# Nanobody design against a fungal cyanovirin-N domain

Target, a fungal cyanovirin-N domain-containing protein: MSNYSQSAEAFELVDGHILRCNCRNMNGDYVPSELDLDTIIGNNDGQFAWGGQGWSQGAGNPNLEEGWRLTADLPGSDGGPRDRATIDLNEKIGNENGQLVYSG

Starting nanobody (VHH): QVQLQESGGGLVQPGGSLRLSCAASGSISSVYSVGWYRQAPGKQREPVAISMSTGSIFYAEPVKGRFTISRDNAQNKVYLQMNSLKPEDTAVYYCWLWEAGGGGLSWGQGTQVTVSS

This is the structural model for those sequences.
Amino acid sequence: MSNYSQSAEAFELVDGHILRCNCRNMNGDYVPSELDLDTIIGNNDGQFAWGGQGWSQGAGNPNLEEGWRLTADLPGSDGGPRDRATIDLNEKIGNENGQLVYSG
Amino acid sequence: QVQLQESGGGLVQPGGSLRLSCAASGSISSVYSVGWYRQAPGKQREPVAISMSTGSIFYAEPVKGRFTISRDNAQNKVYLQMNSLKPEDTAVYYCWLWEAGGGGLSWGQGTQVTVSS
Repeated sequence: MSNYSQSAEAFELVDGHILRCNCRNMNGDYVPSELDLDTIIGNNDGQFAWGGQGWSQGAGNPNLEEGWRLTADLPGSDGGPRDRATIDLNEKIGNENGQLVYSG
Repeated sequence: QVQLQESGGGLVQPGGSLRLSCAASGSISSVYSVGWYRQAPGKQREPVAISMSTGSIFYAEPVKGRFTISRDNAQNKVYLQMNSLKPEDTAVYYCWLWEAGGGGLSWGQGTQVTVSS
């Protein structure tokens, strides 16, 4: 079970694609950690795709809602408009001793 | 955010031609893609033509061979040349532009094209 947001705080989306938060470690201290979402999420015809890369290229209005819901306007494979995309980052990102970890 | 304004729509007889223009308030030379969608009464908005920064161009099947998308980067304009118009082409035509680097998607207000005798 990943669910990093359950043991982290101070969530932000740095530069529109880097997940940053203070993650609780085994000592109970909240320490900063970052994970570049462009290394683990891609764009498949206007939808976020786990295991891809570079979702933020061409993306508009990226937003991190409630610390875990990533939303953005992603172009389709033809370059055209699609409905706004959403992905639940808790599905595959966890907190291991203060470190954001992708469980691909 | 780039503002877009379409022009060139109107009433035309079947077989006629129109050239739509889309003026952008900023540079279009570095955009990810630009294009035209249309929406007929009671129908969903559908693609017409898309020009990508890679040089790739897409045309929807109903307009292939009749419509041509082009750009004028010096004047920040996108064009849609529409030839051999049919009543089925009647719709509001929207230009759109997708900025690179997180600027996102912008839509124009639309211009009406009516093909009728």

The site lies in two target loops, Ser56 to Asn61 and Asp73 to Arg82, both rich in glycine and so in accessible backbone. All structures and effects on binding described here come from prediction, not from experiment. Residues are numbered sequentially along each chain, not by an antibody scheme. Each mutant is compared with the baseline, the best design up to that point.

## 1. W98Y and G103V

Both substitutions fall in the binder's CDR3. The starting design cannot be placed reliably on the target, so Trp98 and Gly103 have no assignable partners. The mutant scores below the baseline and is dropped. Its placement is also uncertain, leaving no contacts to explain the result.

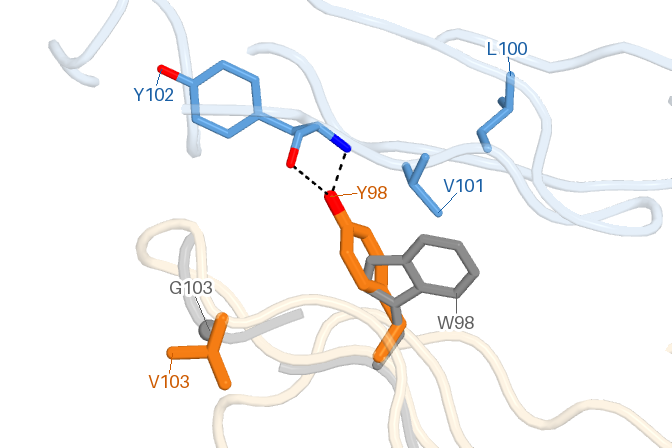
W98Y and G103V by target Leu100, Val101 and Tyr102, with the old binder laid onto the new pose (old side chains gray, new ones orange, target residues blue). Each close-up shows one of several predicted models, with close polar atoms joined by dashes; the text follows the consensus of the predictions, so the two can differ.

## 2. S33N

Binder Ser33 in CDR1, with no established partner, trades its hydroxyl for an amide. The calculation disfavors the change. There is still no trustworthy pose from which to read a cause.

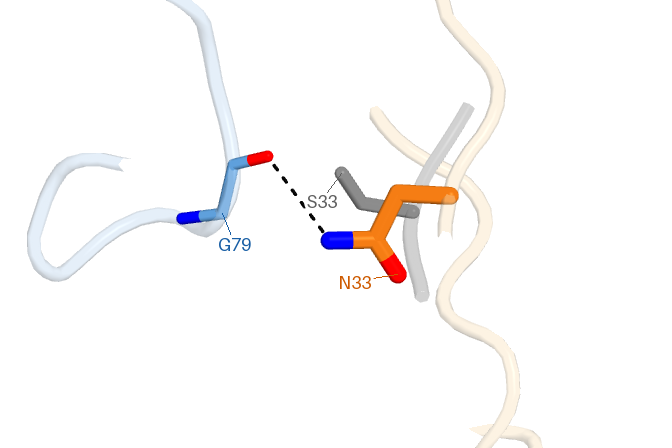
S33N beside target Gly79.

## 3. G102I and G103Q

Two adjacent CDR3 glycines, neither with known contacts, acquire side chains. The pair is expected to hurt binding and is set aside. The pose remains unresolved; lost loop flexibility is one possible cost, but neither substitution can be singled out.

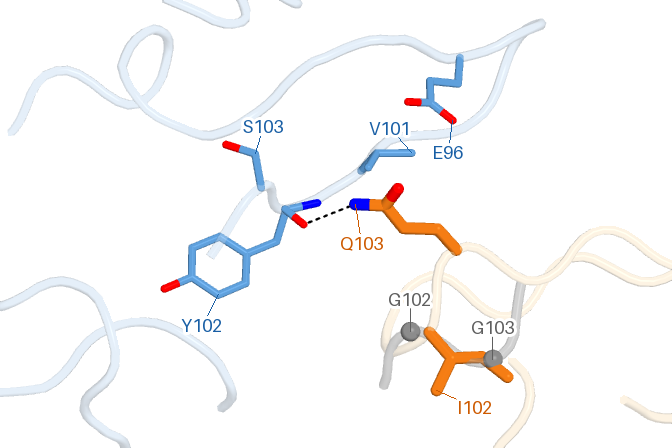
G102I and G103Q near target Glu96, Val101, Tyr102 and Ser103, with the old binder laid onto the new pose.

## 4. S30N

Ser30, another CDR1 residue without a defined partner, becomes asparagine. The score is essentially unchanged, and the baseline stays. This exchange of small polar residues does not settle where the nanobody sits.

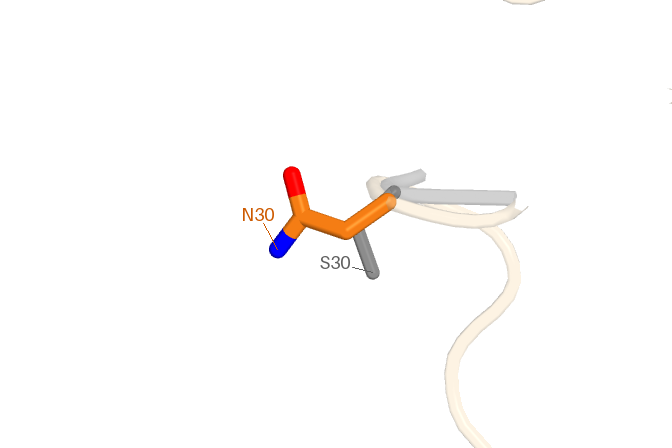
S30N, with no target residue close enough to draw.

## 5. M52Q and A100L

Binder Met52 in CDR2 becomes polar, while Ala100 in CDR3 gains hydrophobic bulk. Neither has an identifiable contact beforehand. The modelled interface improves, and both substitutions enter the baseline.

A definite pose now emerges. Gln52 hydrogen-bonds to the backbone of target Asp78 and rests against Asp78 and Gly79, while Leu100 finds no consistent partner. An amide can satisfy exposed backbone in a way methionine cannot, which plausibly helps, although the two changes are not tested apart.

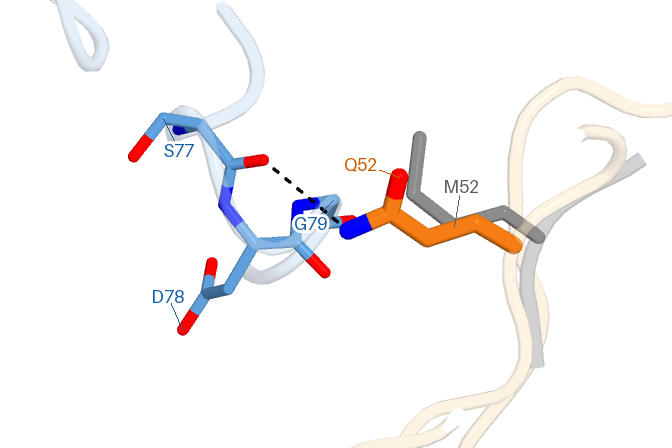
M52Q beside target Ser77, Asp78 and Gly79.

## 6. L105Y

Leu105 in CDR3 lies against the ring of target Pro81 and is replaced by tyrosine. This mutant is inferior by the score, so leucine stays. The pose becomes uncertain again. Aromatic rings often pair well with proline, but this position may lack room for one.

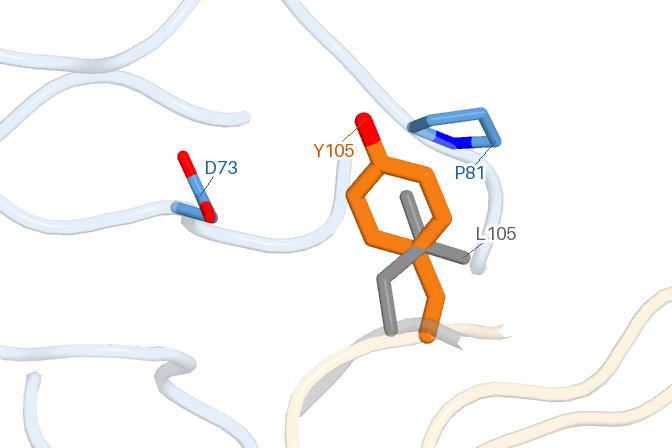
L105Y near target Asp73 and Pro81.

## 7. Q52K and W96A

Binder Gln52 holds the backbone of target Asp78 and touches Gly79, and Trp96 in CDR3 covers target Gly79, Gly80 and Pro81. With lysine and alanine in their places, the modelled interface deteriorates, and the mutant is discarded.

No dependable pose survives. Alanine cannot supply tryptophan's broad, flat surface, and lysine may not reproduce the amide's bond, even with an aspartate nearby. Either loss could be responsible.

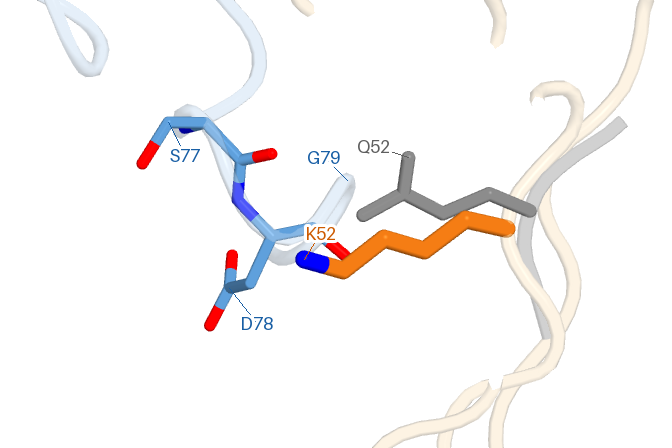
Q52K laid onto the earlier pose, near target Ser77, Asp78 and Gly79.

## 8. Q52Y and W98R

Binder Gln52, the partner of target Asp78 and Gly79, changes together with Trp98. That tryptophan bridges the target loops, hydrogen-bonding to the Gly58 backbone and touching Gly58, Asp73, Leu74, Pro75, Gly80 and Pro81. The mutant scores far below the baseline and is rejected.

Its position on the target is undefined. A charged arginine probably suits the nonpolar Leu74 and Pro75 poorly, and tyrosine may crowd the space at position 52.

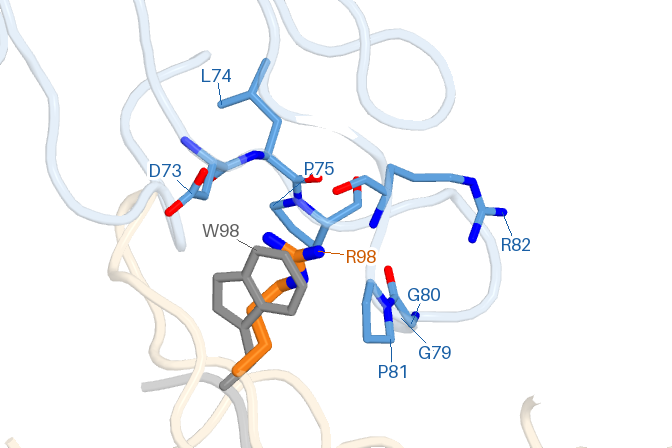
W98R laid onto the earlier pose, among target Asp73, Leu74, Pro75 and Gly79 to Arg82.

## 9. W98F

Here binder Trp98 changes alone, giving up the indole that bonds to target Gly58 and spreads from Asp73 to Pro81. The calculation favors phenylalanine, which is carried forward.

Phe98 has a narrower footprint, on target Asp73, Leu74 and Pro75, and the Gly58 bond is gone. Binder Gln52 also loses its packing against Asp78. These losses do not explain the gain, though a smaller, wholly nonpolar ring may fit more comfortably. The tyrosine in mutant 1 is no clean comparison, since it came with G103V.

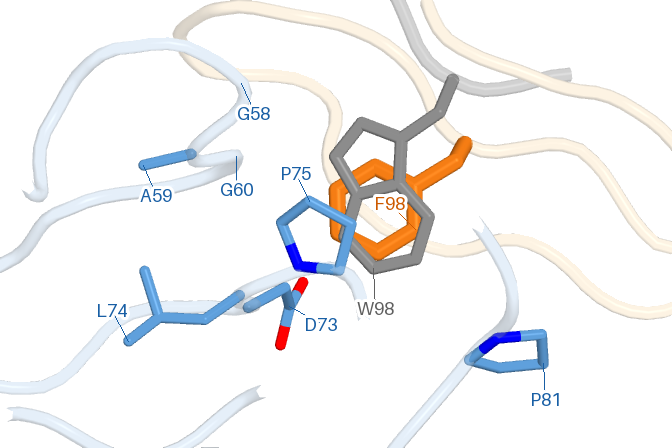
W98F between target Gly58 to Gly60 and Asp73, Leu74, Pro75 and Pro81.

## 10. I50R and G102R

Ile50 in CDR2 leans on target Asp78, and Gly102 in CDR3 only grazes target Asn61. Both become arginine. The mutant scores level with the baseline and is not adopted.

Arg50 forms a salt bridge with Asp78, bonds to its backbone and touches Gly79, while Arg102 remains peripheral. Binder Phe98 adds contact with target Ala59 and Gly60. However, the backbone bonds from binder Ser33 to Gly79 and from Gln52 to Asp78 disappear, as does Trp96's contact with Gly80. The gains and losses appear to cancel.

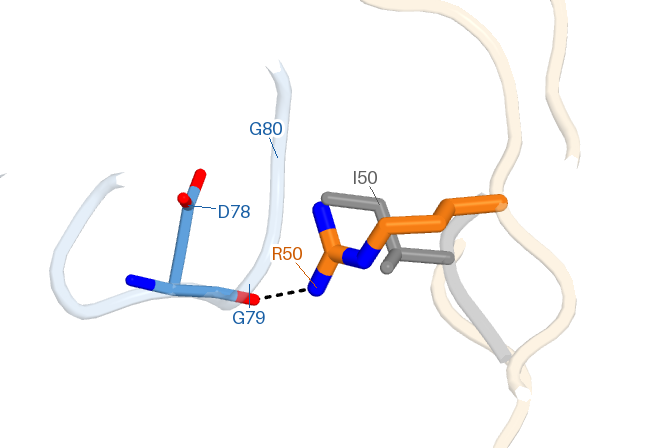
I50R beside target Asp78, Gly79 and Gly80.

## 11. S33N and G101R

Binder Ser33 hydrogen-bonds to the backbone of target Gly79, and Gly101 in CDR3 pairs backbone to backbone with target Ala59 and Asn61. Substituting both is expected to help binding, and this mutant becomes the baseline.

Asn33 and Arg101 preserve those bonds. The additions are elsewhere: binder Ile50 reaches Gly79, and Phe98 extends to Ala59 and Gly60, suggesting a closer overall fit. S33N alone was disfavored in the starting design, so either its effect depends on context or Arg101 supplies the gain.

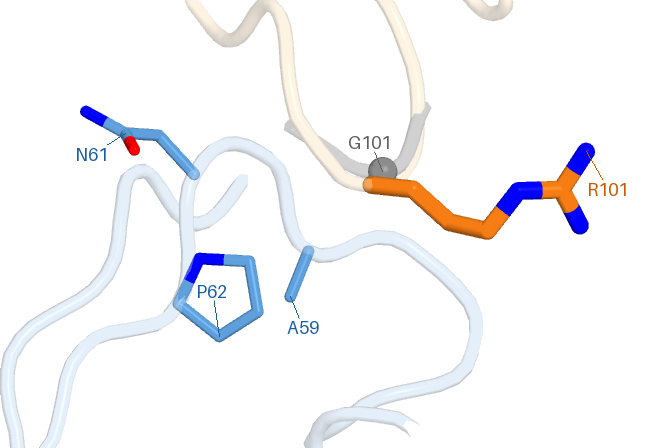
G101R beside target Ala59, Asn61 and Pro62.

## 12. G102R and G104K

Binder Gly102 brushes target Asn61, and Gly104 lies in light contact with target Gly60, Asn61 and Asp73. Each receives a long, positive side chain. The modelled interface deteriorates sharply, and both glycines stay.

The mutant has no reliable pose. Since Arg102 was accommodated in mutant 10, suspicion falls on Lys104, which may lack space or disturb a turn that needs glycine. Neighboring positive charges, now including Arg101, could also contribute.

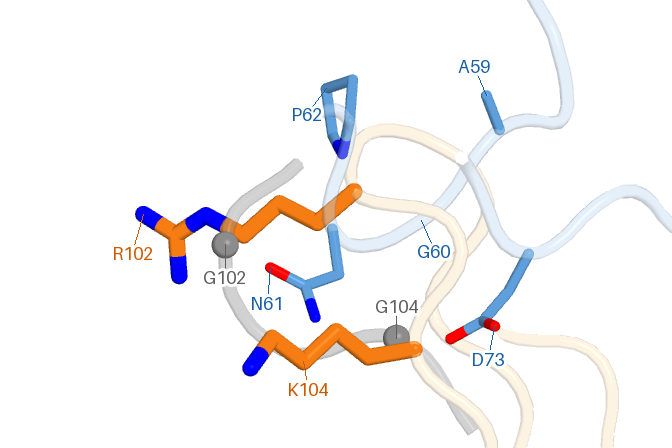
G102R and G104K laid onto the earlier pose, near target Ala59 to Pro62 and Asp73.

## 13. W96L and R101S

Binder Trp96 sits against target Gly80 and Pro81, while the Arg101 backbone bonds to target Ala59 and Asn61. Both side chains shrink. The result is far inferior by the score and is not kept.

The pose can no longer be defined. Glycine and arginine both made the bonds at position 101, so serine could presumably make them too. Losing the tryptophan ring, as in mutant 7, is the likelier cause, though it is not isolated.

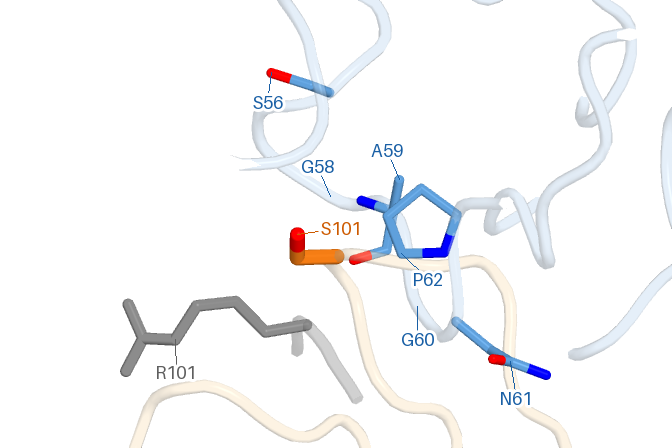
R101S laid onto the earlier pose, near target Ser56 and Gly58 to Pro62.

## 14. G103Q

Gly103 in CDR3 makes only glancing contact with target Asn61 and becomes glutamine. The mutant scores above the baseline and replaces it.

Gln103 itself just skims target Gly60, Asn61 and Asp73. Around it, the backbone bond to Asn61 passes from binder Arg101 to Gly102, and Arg101 settles against target Gln57. Binder Tyr32 loses contact with target Gly58, and Ile50 with Gly79. The benefit probably comes from reshaping the loop. The same substitution was disfavored in mutant 3, but alongside G102I and on the starting sequence.

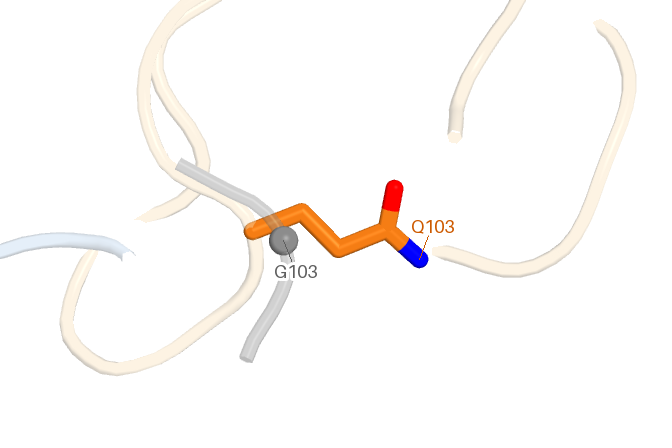
G103Q, with no target residue near enough to be shown.

## 15. L105K

Binder Leu105 bonds through its backbone to target Asp73 and presses on Pro81. Lysine here is expected to hurt binding severely, so the baseline stands.

No credible pose remains. Although Asp73 might seem to invite a positive charge, the leucine side chain meets a nonpolar proline, and target Arg82 is close by. Lysine probably fits that setting badly.

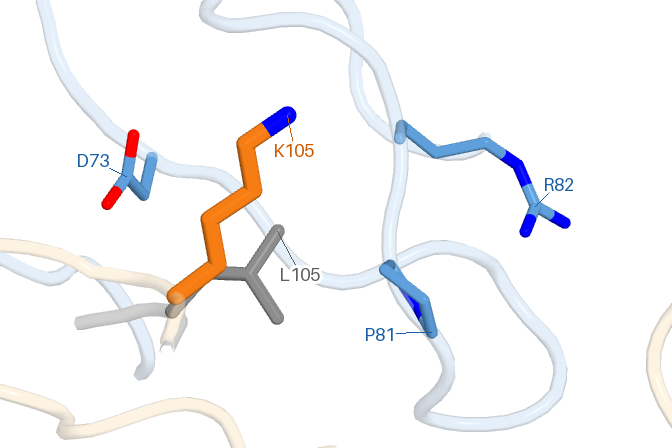
L105K laid onto the earlier pose, near target Asp73, Pro81 and Arg82.

## 16. F58I and G104N

Binder Phe58 in CDR2 has marginal contact with target Asp78, as Gly104 has with target Gly60, Asn61 and Asp73. The calculation strongly disfavors this pair of substitutions, and neither is retained.

The nanobody's placement becomes unreliable. As in mutant 12, a large drop accompanies the loss of Gly104, hinting that even an uncharged side chain is unwelcome there. A contribution from Ile58 cannot be excluded.

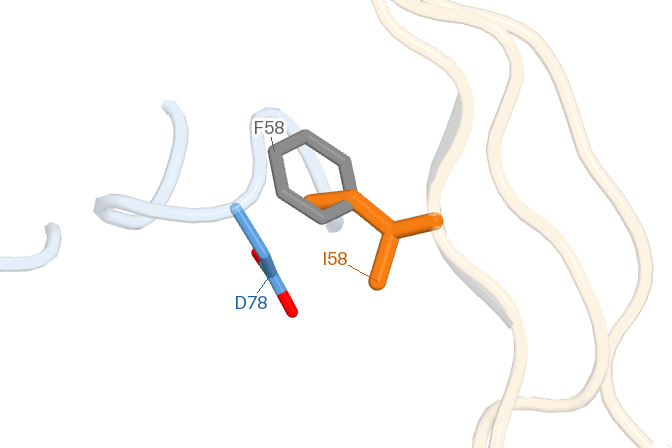
F58I laid onto the earlier pose, near target Asp78.

## 17. V31L

Val31 in CDR1 has no persistent contact with the target and grows to leucine. Predicted binding is about the same, and valine stays. Leu31 also has no regular partner, so the extra carbon apparently has nothing to engage.

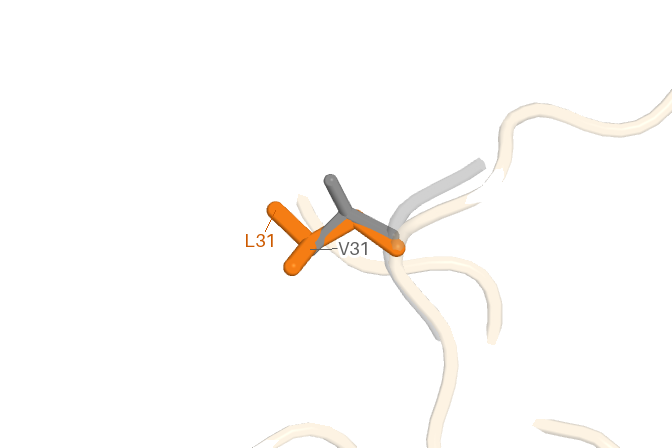
V31L, with no target residue within drawing range.

## 18. F98G and G104K

Binder Phe98 contacts target Ala59, Gly60, Asp73, Leu74 and Pro75, while Gly104 skirts Gly60, Asn61 and Asp73. One loses its side chain and the other gains one. The mutant falls far below the baseline in score and is discarded.

It cannot be placed with confidence. Removing the ring probably leaves a gap between the target loops, and Lys104 is already suspect, so their effects cannot be separated.

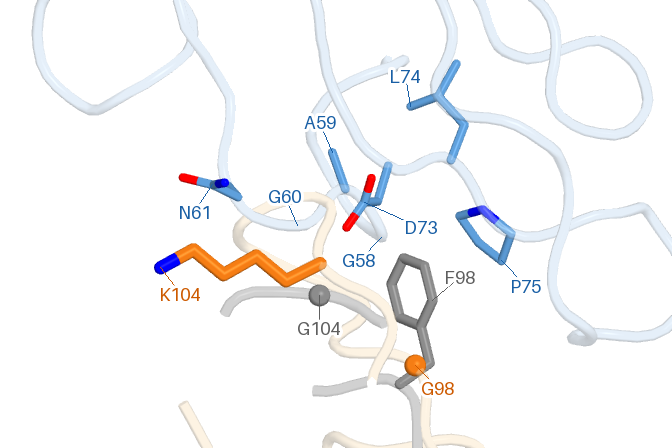
F98G and G104K laid onto the earlier pose, near target Gly58 to Asn61 and Asp73 to Pro75.

## 19. F58S and L105V

Binder Phe58 sits at the fringe of target Asp78, and Leu105 touches target Pro81 while its backbone bonds to Asp73. Both become smaller. The mutant is superior by the score, and both substitutions are kept.

Ser58 remains peripheral, and Val105 preserves both of leucine's interactions. Binder Tyr37, in the framework, gains a hydrogen bond to the Pro81 backbone. A compact valine may let that proline sit closer to the framework, consistent with the poor showing of the larger tyrosine and lysine. Ser58 may share the credit.

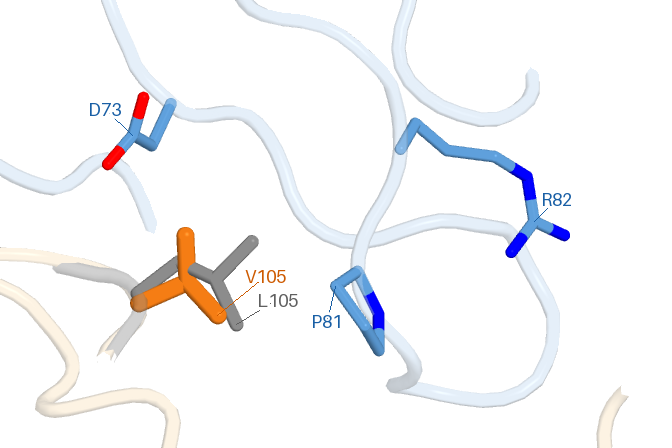
L105V near target Asp73, Pro81 and Arg82.

## What the predictions favor for this target

Mutant 19 is the best design overall. It carries S33N, M52Q, F58S, W98F, A100L, G101R, G103Q and L105V, scores far above the start and has a confidently predicted interface.

Final sequence: QVQLQESGGGLVQPGGSLRLSCAASGSISSVYNVGWYRQAPGKQREPVAISQSTGSISYAEPVKGRFTISRDNAQNKVYLQMNSLKPEDTAVYYCWLFELRGQGVSWGQGTQVTVSS

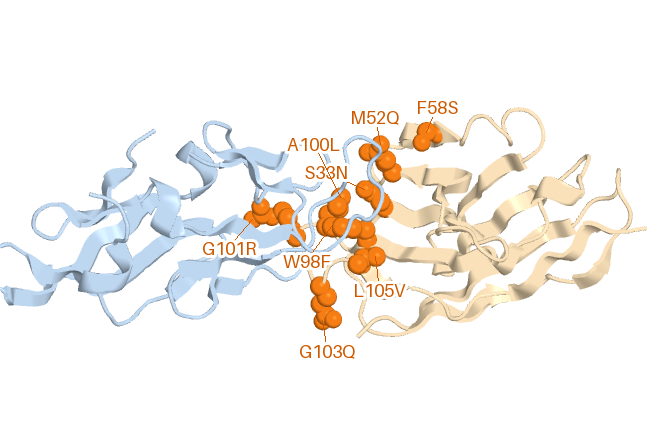
The final complex, with the target pale blue, the binder pale orange and side chains that differ from the start as orange spheres.

The predictions favor nonpolar cover for the target's prolines. Binder Trp96, Val105 and the framework residues Tyr37 and Trp107 gather around Pro81, while Phe98 lies on Asp73, Leu74 and Pro75. Position 96 appears to need a broad ring, 98 does better with phenylalanine than tryptophan, and 105 suits a compact aliphatic side chain.

The modelled hydrogen bonds mostly address target backbone. Binder Asn33 bonds to Gly79, Tyr37 to Pro81, and Gln52 to Asp78, which Ile50 also touches. Neutral polar groups serve these positions well. On the other loop, binder Arg101 engages Ser56, Gln57 and Ala59, the Gly102 backbone pairs with Asn61, and Leu100 rests on target Gly58. Gln103 seems to help indirectly, through loop shape.

The calculations argue against tyrosine or lysine at binder position 105. With less certainty, because the changes came in pairs, they also argue against replacing Gln52, Trp96 or Gly104, or removing the ring at 98. Adding positive charge to reach the target's aspartates brings no predicted gain in these mutants, even when a salt bridge forms.